An aspartate sits in the middle of a helical face of Providencia soluble cytochrome b562, with hydrophobic side chains to one side and mostly polar and charged ones to the other. A 63-residue minibinder is modelled against this face. All structures and outcomes here are computed predictions, untested by experiment.

Target: MQKKSLPFLFTMGLALCTPPMMAETLSRDMKTLSGTLRTVEQSTDPVQLKDALNVMRAAAQKAQGKTPRKLRGYPQQSPEMQQYRHTYDRLIQQIDEALIYVEQGQIDDAKKVVNNLKITRDLAHKTYR

Starting binder: MSFFERLMKINDAAYLATNKKEYDEAIAGYKKVRKKVGEDGPEAARKAIDRWEKRSEELKAEK

The two are predicted to dock like this:
Amino acid sequence: MQKKSLPFLFTMGLALCTPPMMAETLSRDMKTLSGTLRTVEQSTDPVQLKDALNVMRAAAQKAQGKTPRKLRGYPQQSPEMQQYRHTYDRLIQQIDEALIYVEQGQIDDAKKVVNNLKITRDLAHKTYR
Amino acid sequence: MSFFERLMKINDAAYLATNKKEYDEAIAGYKKVRKKVGEDGPEAARKAIDRWEKRSEELKAEK
Repeated sequence: MQKKSLPFLFTMGLALCTPPMMAETLSRDMKTLSGTLRTVEQSTDPVQLKDALNVMRAAAQKAQGKTPRKLRGYPQQSPEMQQYRHTYDRLIQQIDEALIYVEQGQIDDAKKVVNNLKITRDLAHKTYR
Repeated sequence: MSFFERLMKINDAAYLATNKKEYDEAIAGYKKVRKKVGEDGPEAARKAIDRWEKRSEELKAEK
């Protein structure tokens, strides 16, 4: 009996049935944004703030590269997709501003930027959920 | 105009640009901002300039 008979049958079935999980991946990015936003709102520790802001930026960049359900079927170069990505450009710029303040030890200024960042995230969430 | 405001305006101008001349004029602003930050400027600022310049160049291809 071939060593591979059982794994082969099981593996073939799984490979044929795996759909793309685009909507779940964007949902994960949005969950990461919310979690890291809670962290940066609650923390005064520069190390924790820097780490959370870096994670937040990565999640925002991943979300920017995806298509929200509301824009399903729009061409990637459509004005609507361009506006979606530009909204995330604004969010990422605010994350970078907060990181600059944290690196300089100016935690109060970073927290003011986090307030603006929350407004931008809430608008993006409401507009493209 | 602050450092952040300048970077936002460069990216906004690249986003709104409708021809090569407008794109080239917008992204040329990154050279000035990089000079103001300097080689010893904050790591986050230097990395942000690099990311935003790359992002603004990608905007050209998205139109």

The aspartate is target D96, and the binder approaches with helices 1 and 3. Each mutant is made from the template, the best binder so far, and compared with it.

The first mutant combines A44I and R55H in helix 3. A44 lies against target I100 and has a backbone hydrogen bond with E103, while R55 pairs with target D89. Carrying both mutations, the binder is predicted to interact far more weakly. No reliable pose emerges; crowding at 44 or a lost salt bridge could be responsible.

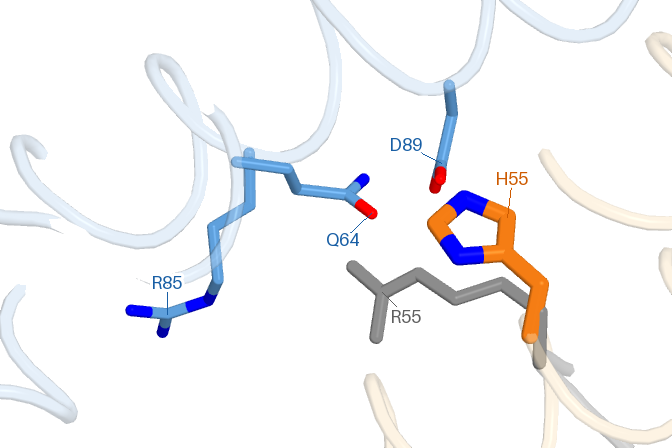
R55H overlaid on the template pose near target Q64, R85 and D89, with the old side chain gray, the new orange and target residues blue. Throughout, dashed lines are the polar contacts of just the one model drawn; the text counts only contacts that most of the models share.

F4Y and A45Y alter a helix 1 ring resting on target E97 and a helix 3 methyl grazing target I100. The short version: likely much worse binding. The binder cannot be placed with confidence, perhaps because position 45 lacks room for tyrosine.

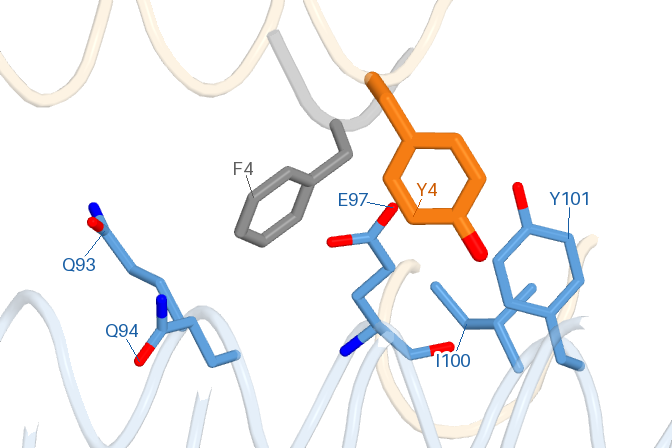
F4Y overlaid on the template pose near target E97, I100 and Y101.

F3M replaces a ring lying against target I100, and E22Q neutralizes a helix 2 residue outside the interface. If both are introduced, the predicted verdict is improvement, and this mutant becomes the template. M3 only brushes I100, while binder N11 gains a hydrogen bond to target D89. That bond may help, but neither mutation can be credited alone.

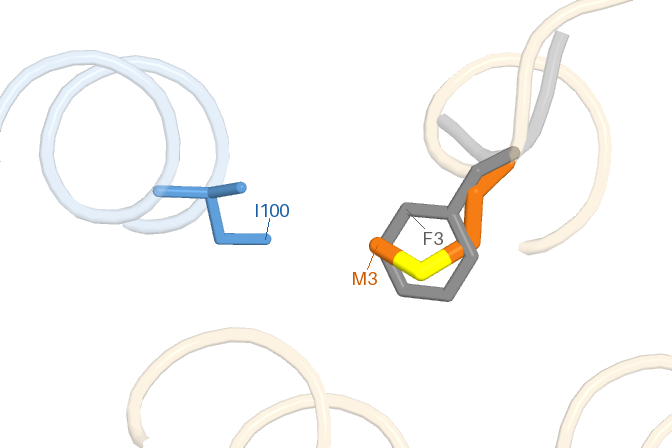
F3M beside target I100.

R51K changes the helix 3 arginine that pairs with target D96 near target R57. In silico, it should lower affinity sharply. No dependable pose remains. Since the charge is preserved, the site probably favors arginine's reach and its flat, multiply hydrogen-bonding guanidinium group.

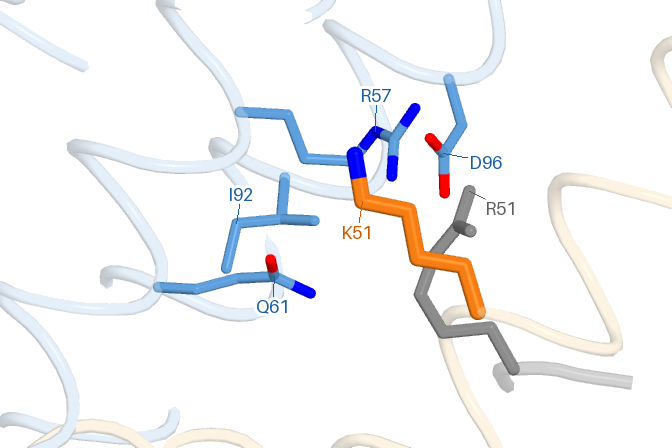
R51K overlaid on the template pose near target R57 and D96.

M8T and W52K replace two residues touching target Q93; W52 also covers target D89 and I92 and hydrogen-bonds to D96. With this pair, the modelled interaction is far weaker than the template's. T8 hydrogen-bonds to Q93, but K52 scarcely reaches it, and binder N11 loses its bond to D89. Lysine probably cannot replace the ring's broad surface.

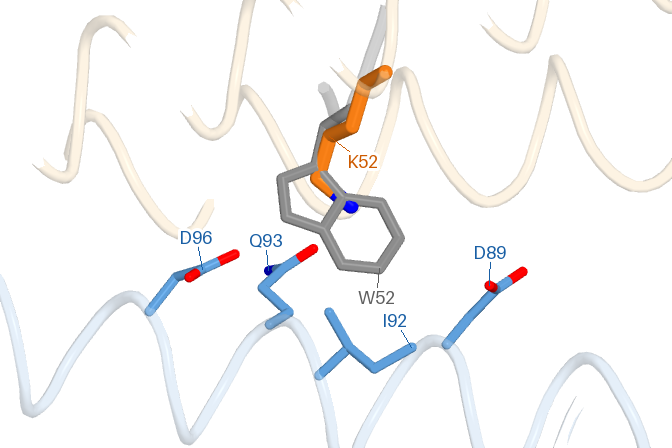
W52K among target D89, I92, Q93 and D96.

N11Y and A61Q affect the hydrogen bond to target D89 and a backbone bond with target Q77, respectively. In brief, binding is likely much worse. With no credible pose, the cause is uncertain, though tyrosine may be too bulky at 11.

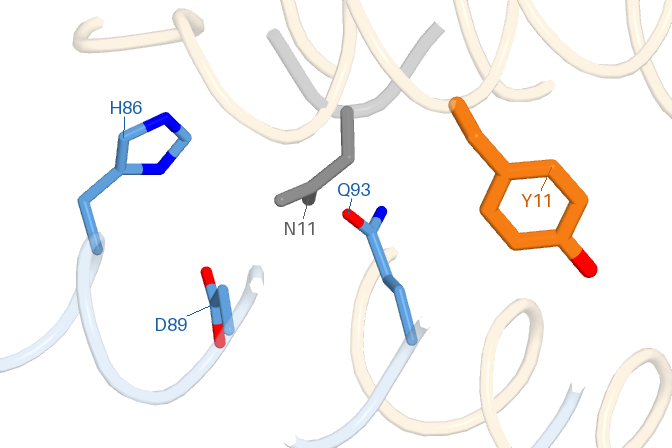
N11Y overlaid on the template pose near target H86, D89 and Q93.

E62S, at the end of helix 3, replaces a glutamate that has a salt bridge with target R85 and a backbone bond with Q82. If it is made, the computed verdict is severe impairment. S62 merely skims target Q77 and Q82, and binder A61 loses its bond to Q77, suggesting that the salt bridge holds this end down in this template.

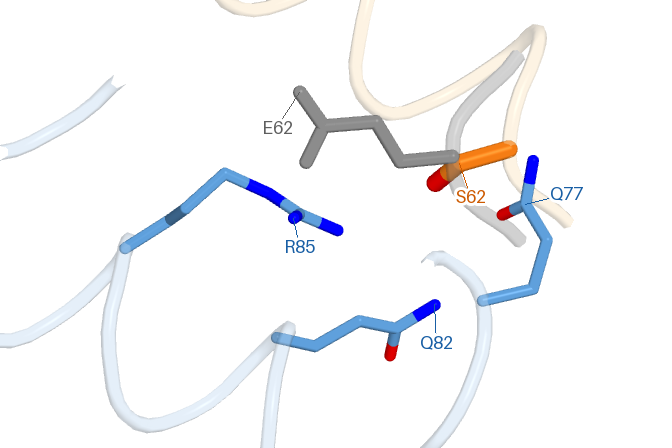
E62S beside target Q77, Q82 and R85.

F4V shrinks a side chain touching target E97 and I100, while W52Y exchanges the ring bonded to target D96. In silico, the pair should raise affinity, and both pass into the template. The pose shifts: V4 meets target I100 and Y101, Y52 lies against Q93 and keeps the D96 bond, and binder M8 moves onto target E97 and Y101. The smaller side chains may together let helix 1 settle better.

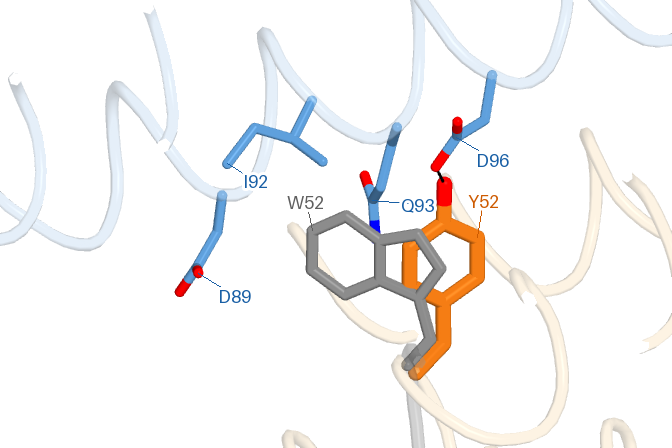
W52Y among target D89, I92, Q93 and D96.

D12E lengthens the helix 1 partner of target R90, and Y52L removes the ring contacting target Q93 and D96. Bearing both, the binder is expected to hold far more weakly. E12 hardly contacts R90, and L52 only grazes Q93. Losing a salt bridge and the D96 hydrogen bond together is a plausible cause.

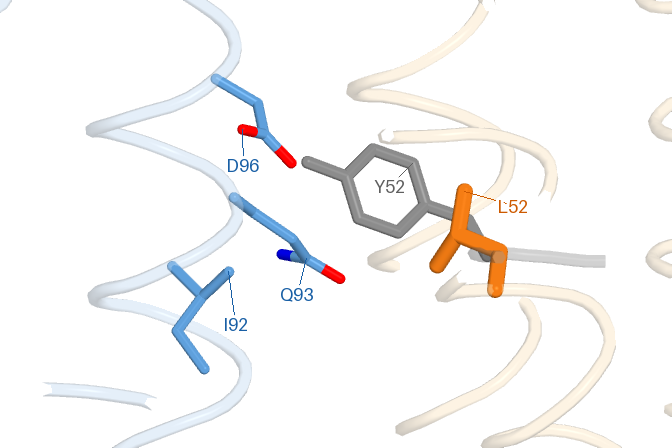
Y52L near target I92, Q93 and D96.

N11F replaces an amide that now touches target Q93 and hydrogen-bonds to E97. The short version: likely worse binding. F11 rests on target D89 instead, and a nonpolar ring against a carboxylate seems poor compensation for a hydrogen bond.

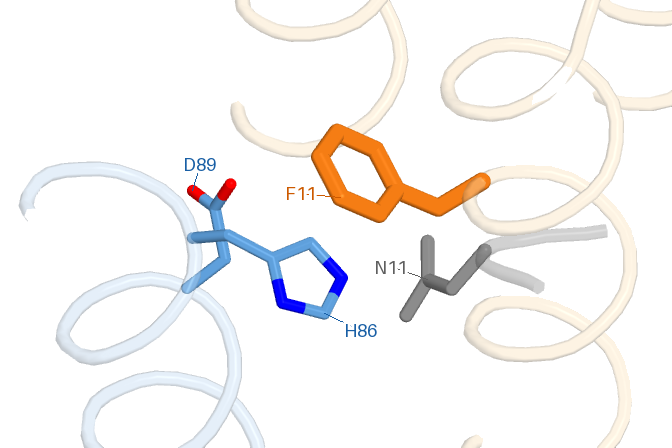
N11F near target H86 and D89, with the template overlaid on the new pose.

Y15E removes a helix 1 ring lying across target H86 and R90, and E62D shortens a residue bonded to target Q82. If both are introduced, binding is predicted to suffer greatly. E15 bonds to H86 and pairs with R90, but D62 only brushes target Q77, and binder M8 and N11 each lose a contact. The new salt bridge apparently cannot offset these losses.

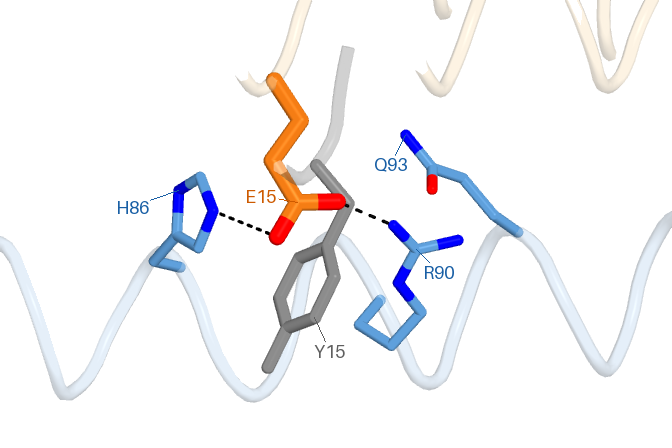
Y15E beside target H86, R90 and Q93.

E53I changes a helix 3 residue with no lasting target contact. By computation, it should raise affinity, and it joins the template. I53 also stays off the target, while binder A44 gains contact with target I100 and binder E62 loses its bond to target Q82. The contacts do not clearly explain the gain.

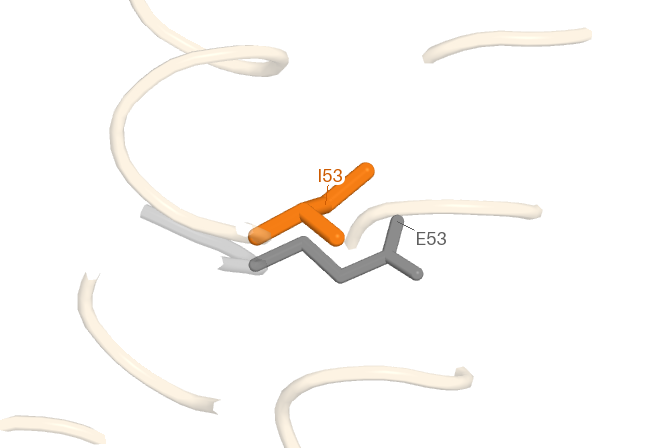
E53I, with no target residue close enough to draw.

M8W enlarges the residue against target E97 and Y101, and A48Y the helix 3 alanine against target D96. Carrying both, the binder forms a far weaker predicted interaction. No trustworthy pose results; a ring at 48 may force the helices apart.

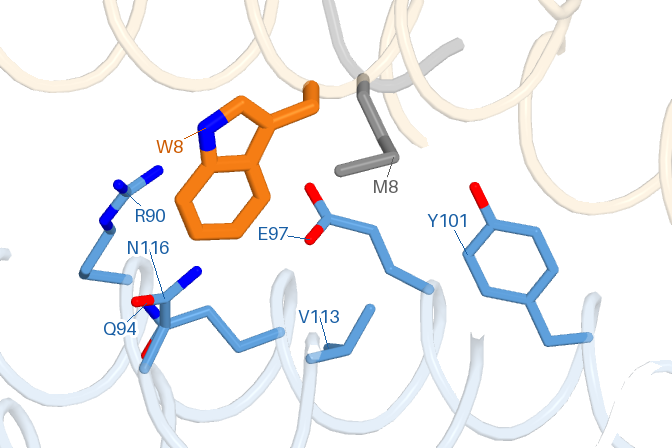
M8W near target R90, E97, Y101 and V113.

R55A removes the salt bridge to target D89, and E62S alters a residue now only skimming target Q82. Put briefly, much worse binding is likely. The pose is unresolved. The lost bridge is a natural suspect, although E62S was already costly alone in an earlier template.

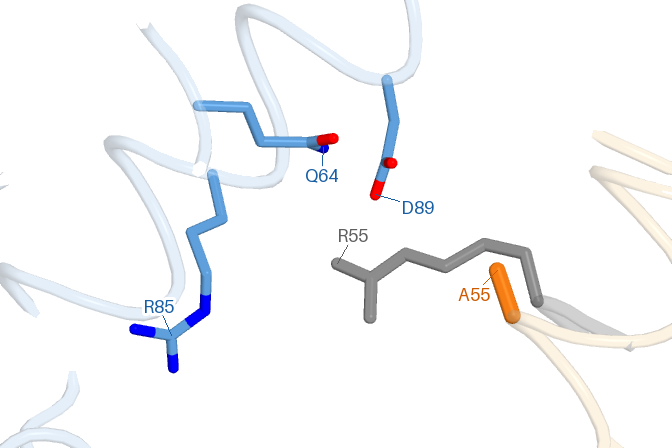
R55A overlaid on the template pose near target Q64, R85 and D89.

M8F and N11T change helix 1 neighbors, the first touching target E97 and Y101, the second Q93 and E97. If both are introduced, the expected verdict is little change, and the template stays. F8 spreads over target D96, E97 and I100, T11 still touches Q93, and binder E62 regains its bond to target Q82. These gains may balance the hydrogen bonds lost at 11.

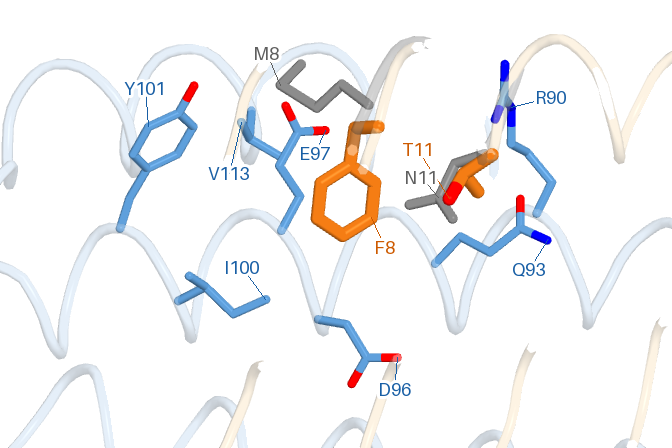
M8F and N11T among target Q93, D96, E97, I100 and Y101.

D12I removes the carboxylate paired with target R90, and A48K lengthens the side chain against target D96. In silico, affinity should fall steeply. No convincing pose is found. Lysine could in principle pair with D96, but crowding at 48 or the missing bridge may outweigh that.

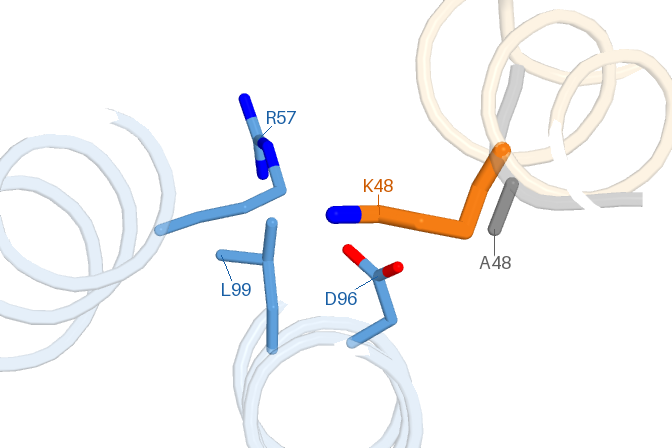
A48K overlaid on the template pose near target R57, D96 and L99.

V4F puts a ring where valine meets target I100 and Y101, and A44E adds charge where alanine meets target L99 and I100. With both, the modelled interaction is weaker than the template's. F4 trades Y101 for target Q104, while E44 pairs with target R57 but also approaches D96. Repulsion between the acids or the lost Y101 contact may explain the decline.

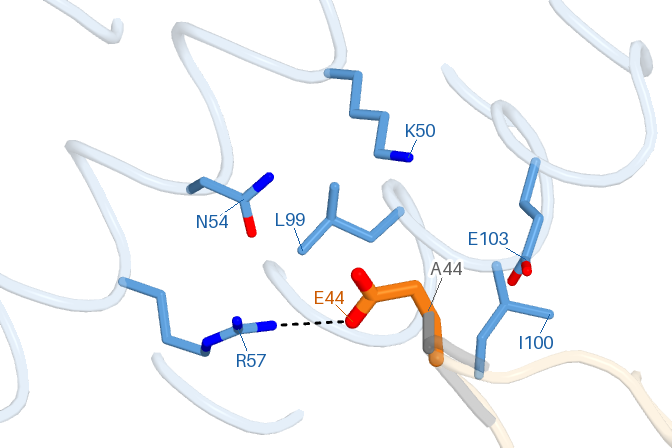
A44E near target R57, L99, I100 and E103.

The best design overall carries F3M, F4V, E22Q, W52Y and E53I, and is predicted to bind far better than the starting binder.

Final binder: MSMVERLMKINDAAYLATNKKQYDEAIAGYKKVRKKVGEDGPEAARKAIDRYIKRSEELKAEK

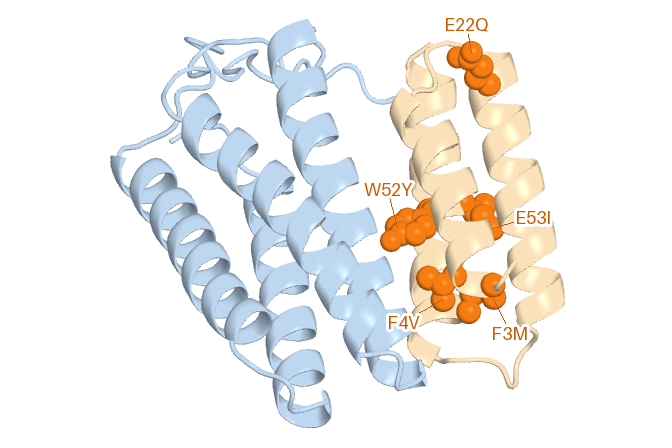
The final complex, with the target pale blue, the binder pale orange and side chains that differ from the start as orange spheres.

The predictions favor a binder whose helix 3 answers the target's acids. Target D96 takes an arginine at binder position 51, where lysine does not substitute, and a hydrogen-bonding aromatic at 52. Target D89 takes an arginine at 55. Alanines at 44, 45 and 48 appear to allow a close approach to target D96, L99 and I100.

On helix 1, the favored set is valine at 4 and methionine at 8 around target Y101, a compact polar residue at 11 for Q93, aspartate at 12 for R90, and tyrosine at 15 across H86 and R90. Phenylalanine at 8 is tolerated alongside threonine at 11. Away from the main contacts, isoleucine is preferred to glutamate at 53, and glutamate is worth keeping at 62.

The predictions argue against bulk at the three alanines, rings at 11, nonaromatic residues at 52 and disruption of the salt bridges. Many of these preferences rest on paired mutations, so they are less certain than those tested singly at 11, 51, 53 and 62.